Reshaping a helical minibinder against a phage portal protein

We start with a 73-residue minibinder that lays its first helix along a largely hydrophobic face of the target, with support from its third helix. The target is a phage portal protein from an Oscillospiraceae bacterium, or possibly one domain of it. Every structure and outcome here is a computer prediction, not a measurement.

The target: MKLGITEVKLFYSNWAVRELTELCGGLQNIGRLFNNENGESLDTTTVYMNVIKLVRILANANIIKENSEIALGMREGEKKELIDEETMSNILDMSKASDYLLECLDVMGLASKFEVPDGVKLESADIDLEEIEAEKNP

The starting binder: DILLRLAILPFQLFQLFYIRENGDSSGLTEEEIDERLEDLAEKLQKLKEKVENDEEEKIYKKAEEYIKIMRDQ

Predicted complex (target, then binder):
């Protein structure tokens, strides 16, 4: 995900699942971030606030992953601080909210059950070919 | 605005997928889940009529792909 000249990576980890579960009151309610009980869109301000929260959770999940790799000697570099909601709110361009949502969904969908066989890696970067369709022979 | 409306529908699909995978903790039957899936498919079809450019078309196609996956589950 590009934020101006800065690139922010997203990751759907067990940590991200717990954070989203707390945000939604359970993942069975994740649609309520953006839609009411009738499936109608929430007001734009509320939707944008929840886009910021969702992007922050997935971005921080990646930072946590990279920091853990550094601590284990698997990755070089210095640990990064997590992004707080205010900082994320200040750097996100809400004119791109739909693009942000699609990137979040791709990351979550790949990690969940997007491909037909269960052998998909949890590392989403190598599986960004979601245009590889399960429609061929379902 | 249409871009955002297209982008938020798949999260309702993810919600239904999660409910189906974790049983009936929500109290929904398979029939009720299928009915909600068809309602979402109808909303997506209505939004297709408003798609006017390549960016919107791309988002529509992505949402349609998720519906197909849910139907095959």

The binder's Phe11 sits among the target's Ile30, Phe34, Leu54, Leu101, Leu105 and Met108. Each variant is compared with the parent sequence, meaning the best design so far.

1. The modeled complex suggests that Q15S/F17M tightens binding. On the binder's first helix, Gln15 hydrogen-bonds to the backbone of target Gly31, while the shorter serine also engages the backbone of Gln28 and Ile30. Met17 reaches target Leu110, Lys113 and Phe114, where Phe17 has no lasting contact. Either swap could be responsible, and both carry forward.

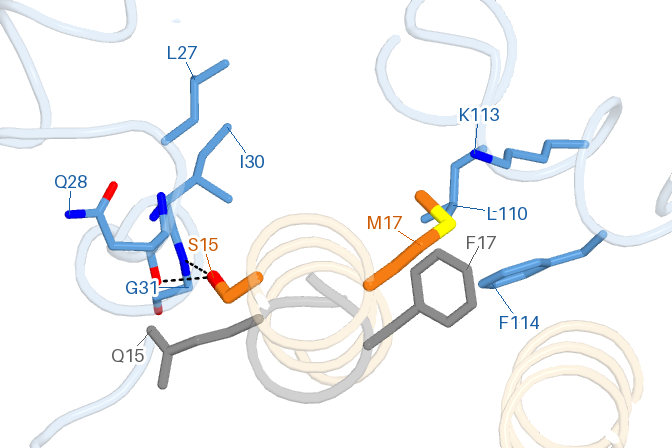
Q15S/F17M near target Gln28, Ile30, Gly31 and Phe114, with old side chains gray, new ones orange and target residues blue. Only one of the repeated predictions is pictured each time, with dashes for its possible hydrogen bonds; some don't hold up in repeat predictions, and the text doesn't count them.

2. My guess is that L3T/L4F/E21Y weakens predicted binding. Binder Phe4 adds target Val51, Ser98 and Leu101 to leucine's contacts, and Thr3 meets target Leu102. But the binder shifts, and Tyr21 gives up glutamate's salt bridge to target Lys113. The parent stays.

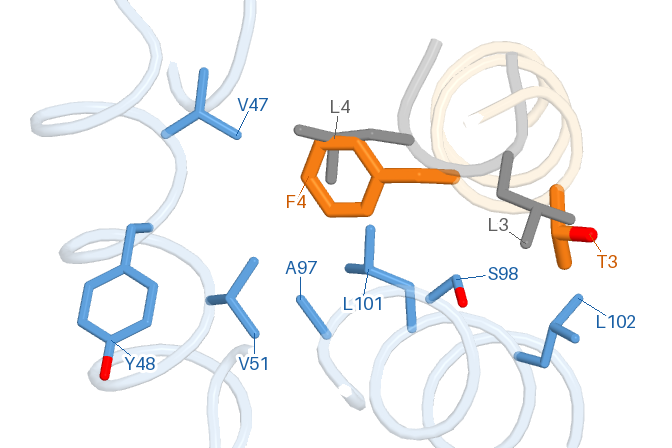
L3T/L4F beside target Val47, Val51, Ser98 and Leu102.

3. For the E55K variant, the computed verdict is inconsequential. On the binder's third helix, lysine turns a like-charge pairing with target Asp99 into a salt bridge. Losses elsewhere, including binder Met17 against target Phe114, may offset that, and the swap is not kept.

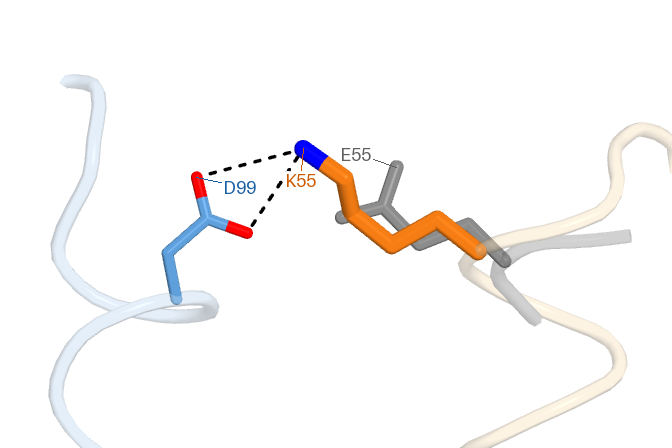
E55K beside target Asp99.

4. Modeling suggests that F11M/F14I/Y66F loosens binding greatly. In the parent, binder Phe11 fills the central hydrophobic patch, Phe14 meets target Ile30, Met108 and Leu110, and Tyr66 rests against target Phe114. The variant cannot be placed reliably, so lost aromatic packing is only a plausible cause.

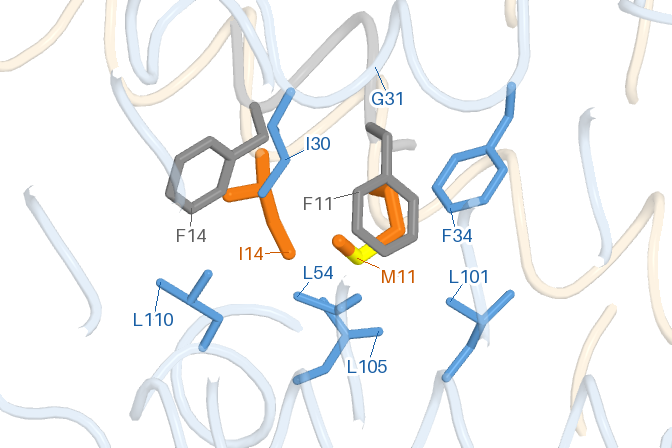
F11M/F14I with target Ile30, Phe34, Leu101 and Leu110.

5. I expect that I8M/E21I weakens binding. Binder Met8 keeps target Phe34 and gains Val47, but lacks isoleucine's contacts with target Asn35 and Ser41. Ile21 cannot form the salt bridge to target Lys113. Either loss could matter.

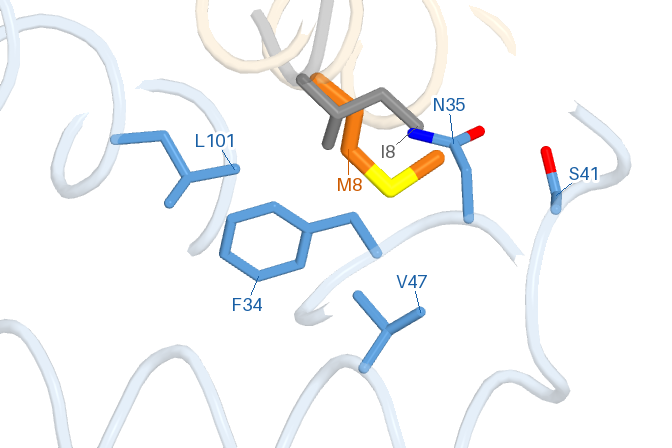
I8M among target Phe34, Asn35, Ser41 and Val47.

6. On Y66F, the predicted verdict is detrimental. Binder Tyr66 lies against Leu110, Ala111 and Phe114 in a target loop, and phenylalanine keeps only Phe114. In this parent, the hydroxyl may help seat the ring.

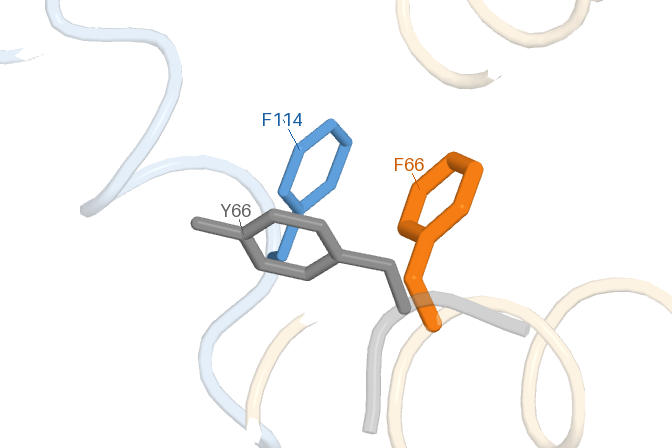
Y66F beside target Phe114, with the old binder overlaid on the new pose.

7. The modeled complex suggests that L4F alone loosens binding. Like leucine, the ring touches target Val47 and Ala97, and it adds Tyr48 and Leu101. However, the binder moves and its Gln12 loses a hydrogen bond to target Asn35, so the extra bulk seems to carry a cost further along the helix.

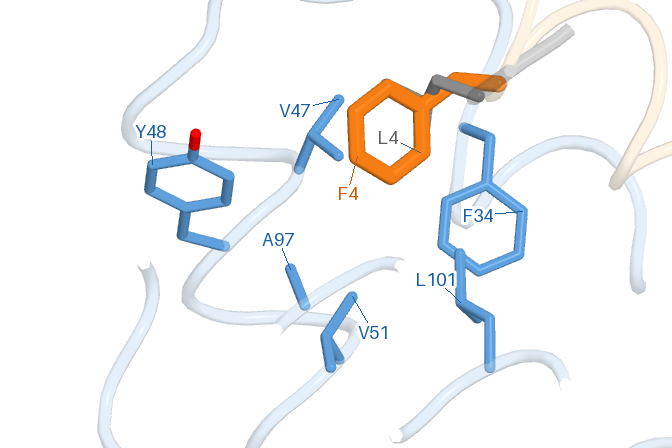
L4F near target Val47, Tyr48, Ala97 and Leu101, with the old binder overlaid on the new pose.

8. My guess is that Q45K leaves predicted binding about unchanged. This position on the binder's second helix holds no lasting contact with either side chain. A few contacts change elsewhere, and the parent stays.

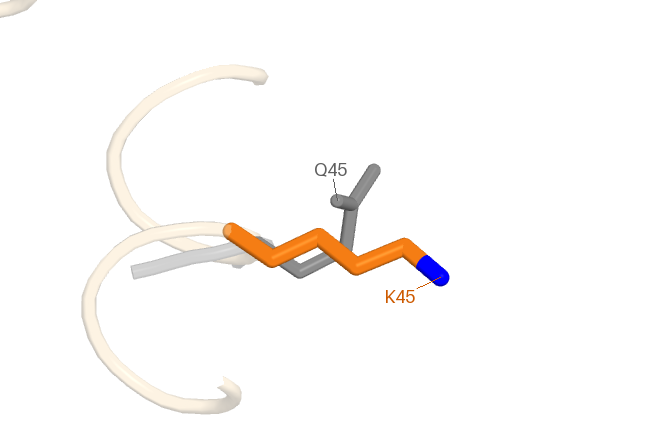
Q45K, with no target residue near enough to draw.

9. For L4F/Y18L/Y66F, the computed verdict is beneficial. The binder resettles, with Phe4 against target Val47, Val51, Ala97, Ser98 and Leu101 and its backbone hydrogen-bonded to Ser98. Leu18 keeps tyrosine's partners, target Leu27 and Gln28, while Phe66 comes away from the target. L4F and Y66F each fare worse alone, so perhaps the smaller Leu18 permits a pose that suits Phe4, though Y18L is not isolated. All three carry forward.

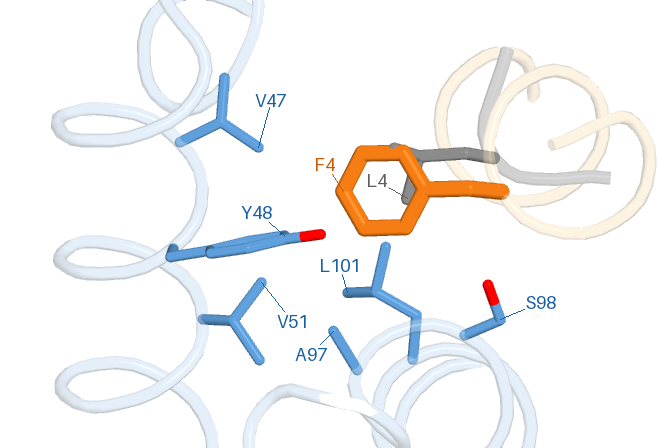
L4F among target Val47, Val51, Ala97, Ser98 and Leu101.

10. The model suggests that L18Y/E21V loosens binding relative to this new parent. Binder Tyr18 still meets target Leu27 and Gln28, and position 21, previously free, grazes target Val116 and Leu122. The binder moves, losing hydrogen bonds from its Gln12 and Ser15. That fits a preference for leucine at 18, although E21V may contribute.

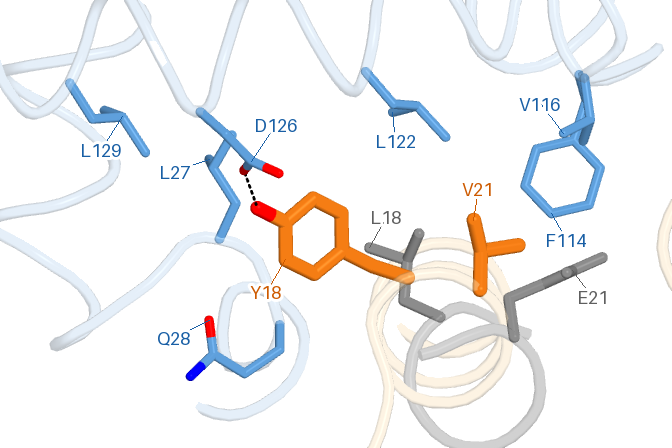
L18Y/E21V with target Leu27, Gln28, Val116 and Leu122.

11. My prediction is that P10E/K61L weakens binding. Binder Glu10 keeps proline's contact with target Leu105, placing a charge beside a hydrophobic side chain. Leu61, unlike lysine, reaches target Val116, Val120, Lys121 and Leu122. Yet the pose changes and binder Ser15 loses its bond to target Ile30, which the new patch apparently cannot repay.

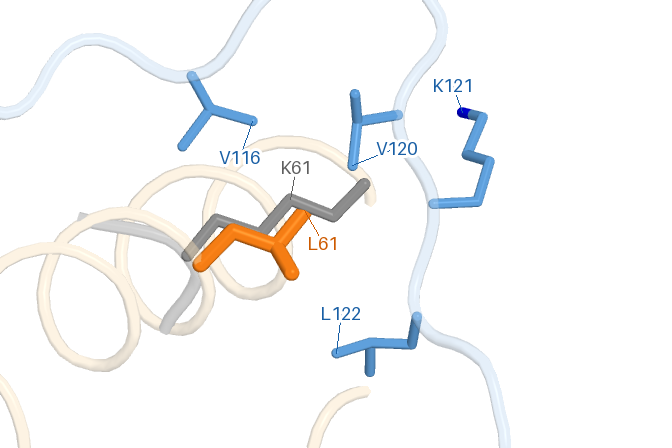
K61L near target Val116, Val120, Lys121 and Leu122, with the old binder overlaid on the new pose.

12. The E55R variant earns a predicted verdict of beneficial. Arginine gives up glutamate's contact with target Leu102 but replaces the like-charge pairing at target Asp99 with a salt bridge. Lysine makes that bridge in an earlier parent without benefit, so the difference may lie in arginine's reach, the changed parent, or the survival of contacts elsewhere. E55R carries forward.

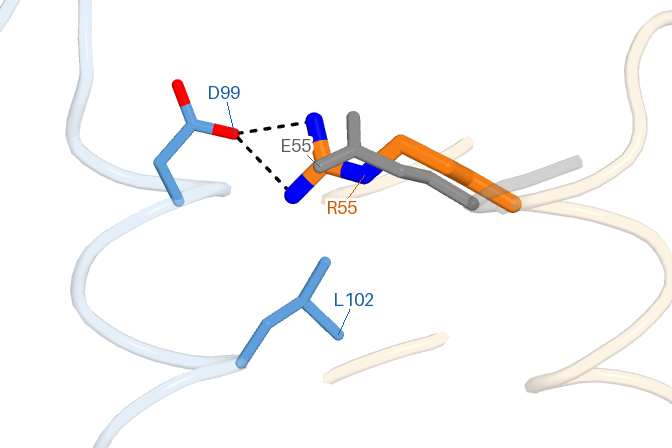
E55R beside target Asp99 and Leu102.

13. The modeled complex suggests that Q12K loosens binding. Lysine lies against target Phe34 and Asn35 but lacks glutamine's hydrogen bond to Asn35. The binder shifts, and its Ser15, Lys43 and Lys62 lose bonds to the target backbone. The amide probably helps hold the helix in register.

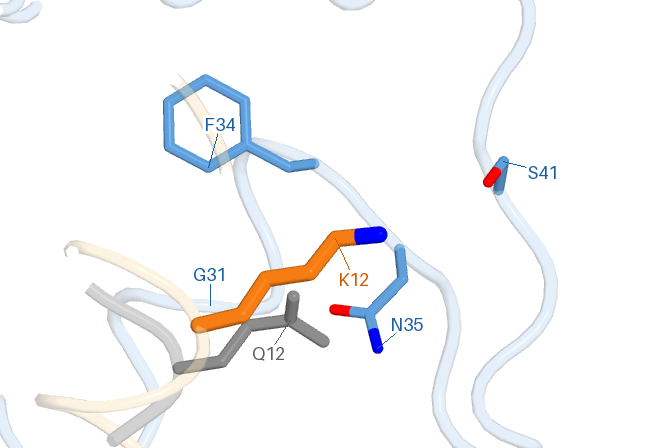
Q12K beside target Phe34 and Asn35.

14. I expect L3I/F11I/K62H to weaken binding. Binder Ile3 keeps leucine's contacts, and His62 keeps the bond to the backbone of target Ala111. Ile11, however, falls short of target Leu54, Met108 and Leu110, which phenylalanine reaches. An underfilled pocket is the likeliest cause, though the swaps are not separated.

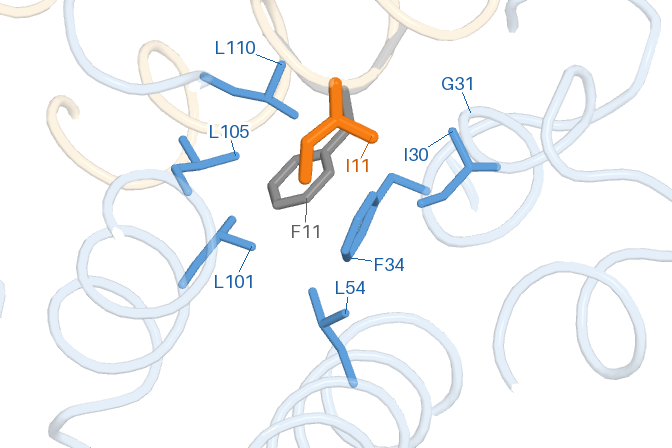
F11I among target Ile30, Phe34, Leu54 and Leu105.

15. For I8Y, the computed verdict is strongly detrimental. Binder Ile8 rests on target Phe34, whereas tyrosine meets Asn35 instead. The pose moves, and binder Phe4 loses target Val51, Ala97 and the bond to Ser98. The ring appears too large for this spot.

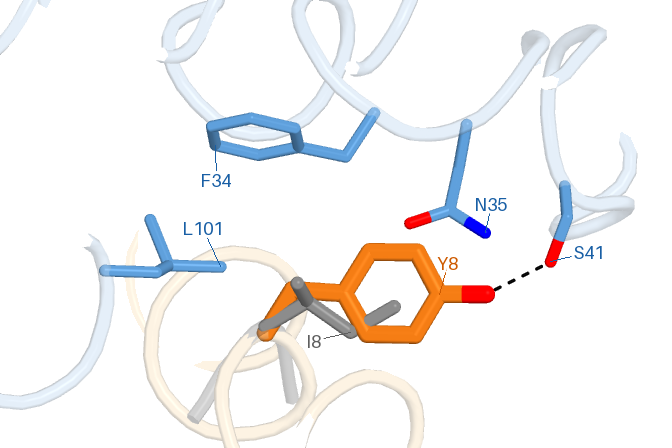
I8Y near target Phe34 and Asn35, with the old binder overlaid on the new pose.

16. Modeling suggests that F4L/K62P loosens binding. Binder Leu4 gives up the ring's packing against target Val51, Ser98 and Leu101. Pro62 only brushes the target loop, loses lysine's bond to Ala111 there, and may distort the binder's third helix. Either swap could be to blame.

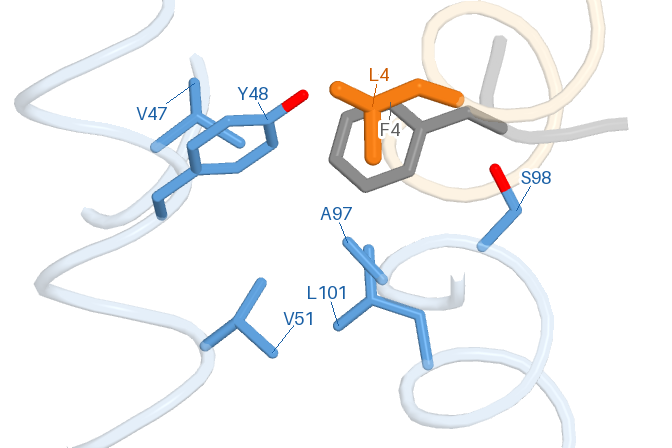
F4L among target Val47, Val51, Ala97 and Leu101.

17. My guess is that A7I weakens predicted binding sharply. Binder Ala7 touches target Leu101, and isoleucine adds Ser98 and Leu102. Meanwhile the binder's Leu3, Phe11 and Gln12 all lose contacts, as though the branched side chain wedges the surfaces apart.

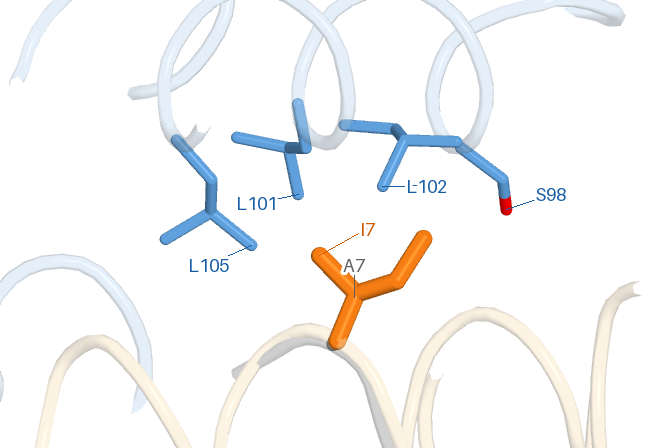
A7I against target Ser98, Leu101, Leu102 and Leu105.

18. On K62V, the predicted verdict is beneficial. Valine stays against target Ala111 but drops lysine's hydrogen bond there and its contact with target Ser112. The contacts do not explain the gain. The swap is kept.

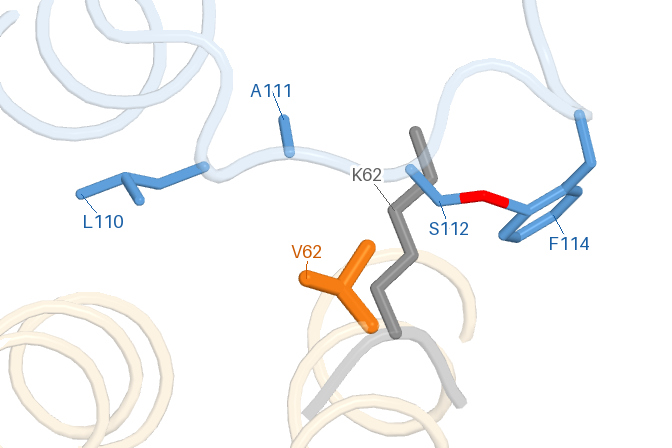
K62V beside target Ala111 and Ser112.

The best design overall is this last variant, which carries L4F/Q15S/F17M/Y18L/E55R/K62V/Y66F and is predicted to bind far better than the start, with a confidently modeled interface.

Its sequence: DILFRLAILPFQLFSLMLIRENGDSSGLTEEEIDERLEDLAEKLQKLKEKVENDREEKIYKVAEEFIKIMRDQ

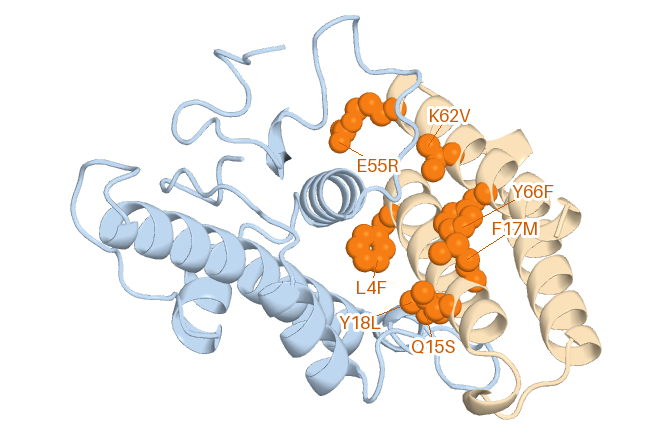
The whole final complex, with the target pale blue, the binder pale orange and side chains that differ from the start as orange spheres.

So what does this target want? The predictions favor a first helix whose hydrophobic side chains are matched in size to the surface. That means large rings at binder positions 11, in the pocket around target Phe34 and Leu54, and 4, near target Val47 and Val51. Between them, they favor a small alanine at 7 and isoleucine at 8. Phe4 depends on context, and comes out ahead only alongside Leu18 and Phe66.

Around that core, the predictions favor binder Gln12 bonding to target Asn35, binder Ser15 bonding to the target backbone at Gln28, Ile30 and Gly31, binder Arg55 pairing with target Asp99, and valine at binder position 62. The binder's Met17 and Phe66 end without steady contacts, so their own value is uncertain. The predictions argue against added bulk at 7 or 8, lysine at 12 and, less directly, losing the ring at 11. They also tend to disfavor new contacts that come at the expense of the hydrogen bonds from binder Gln12 and Ser15.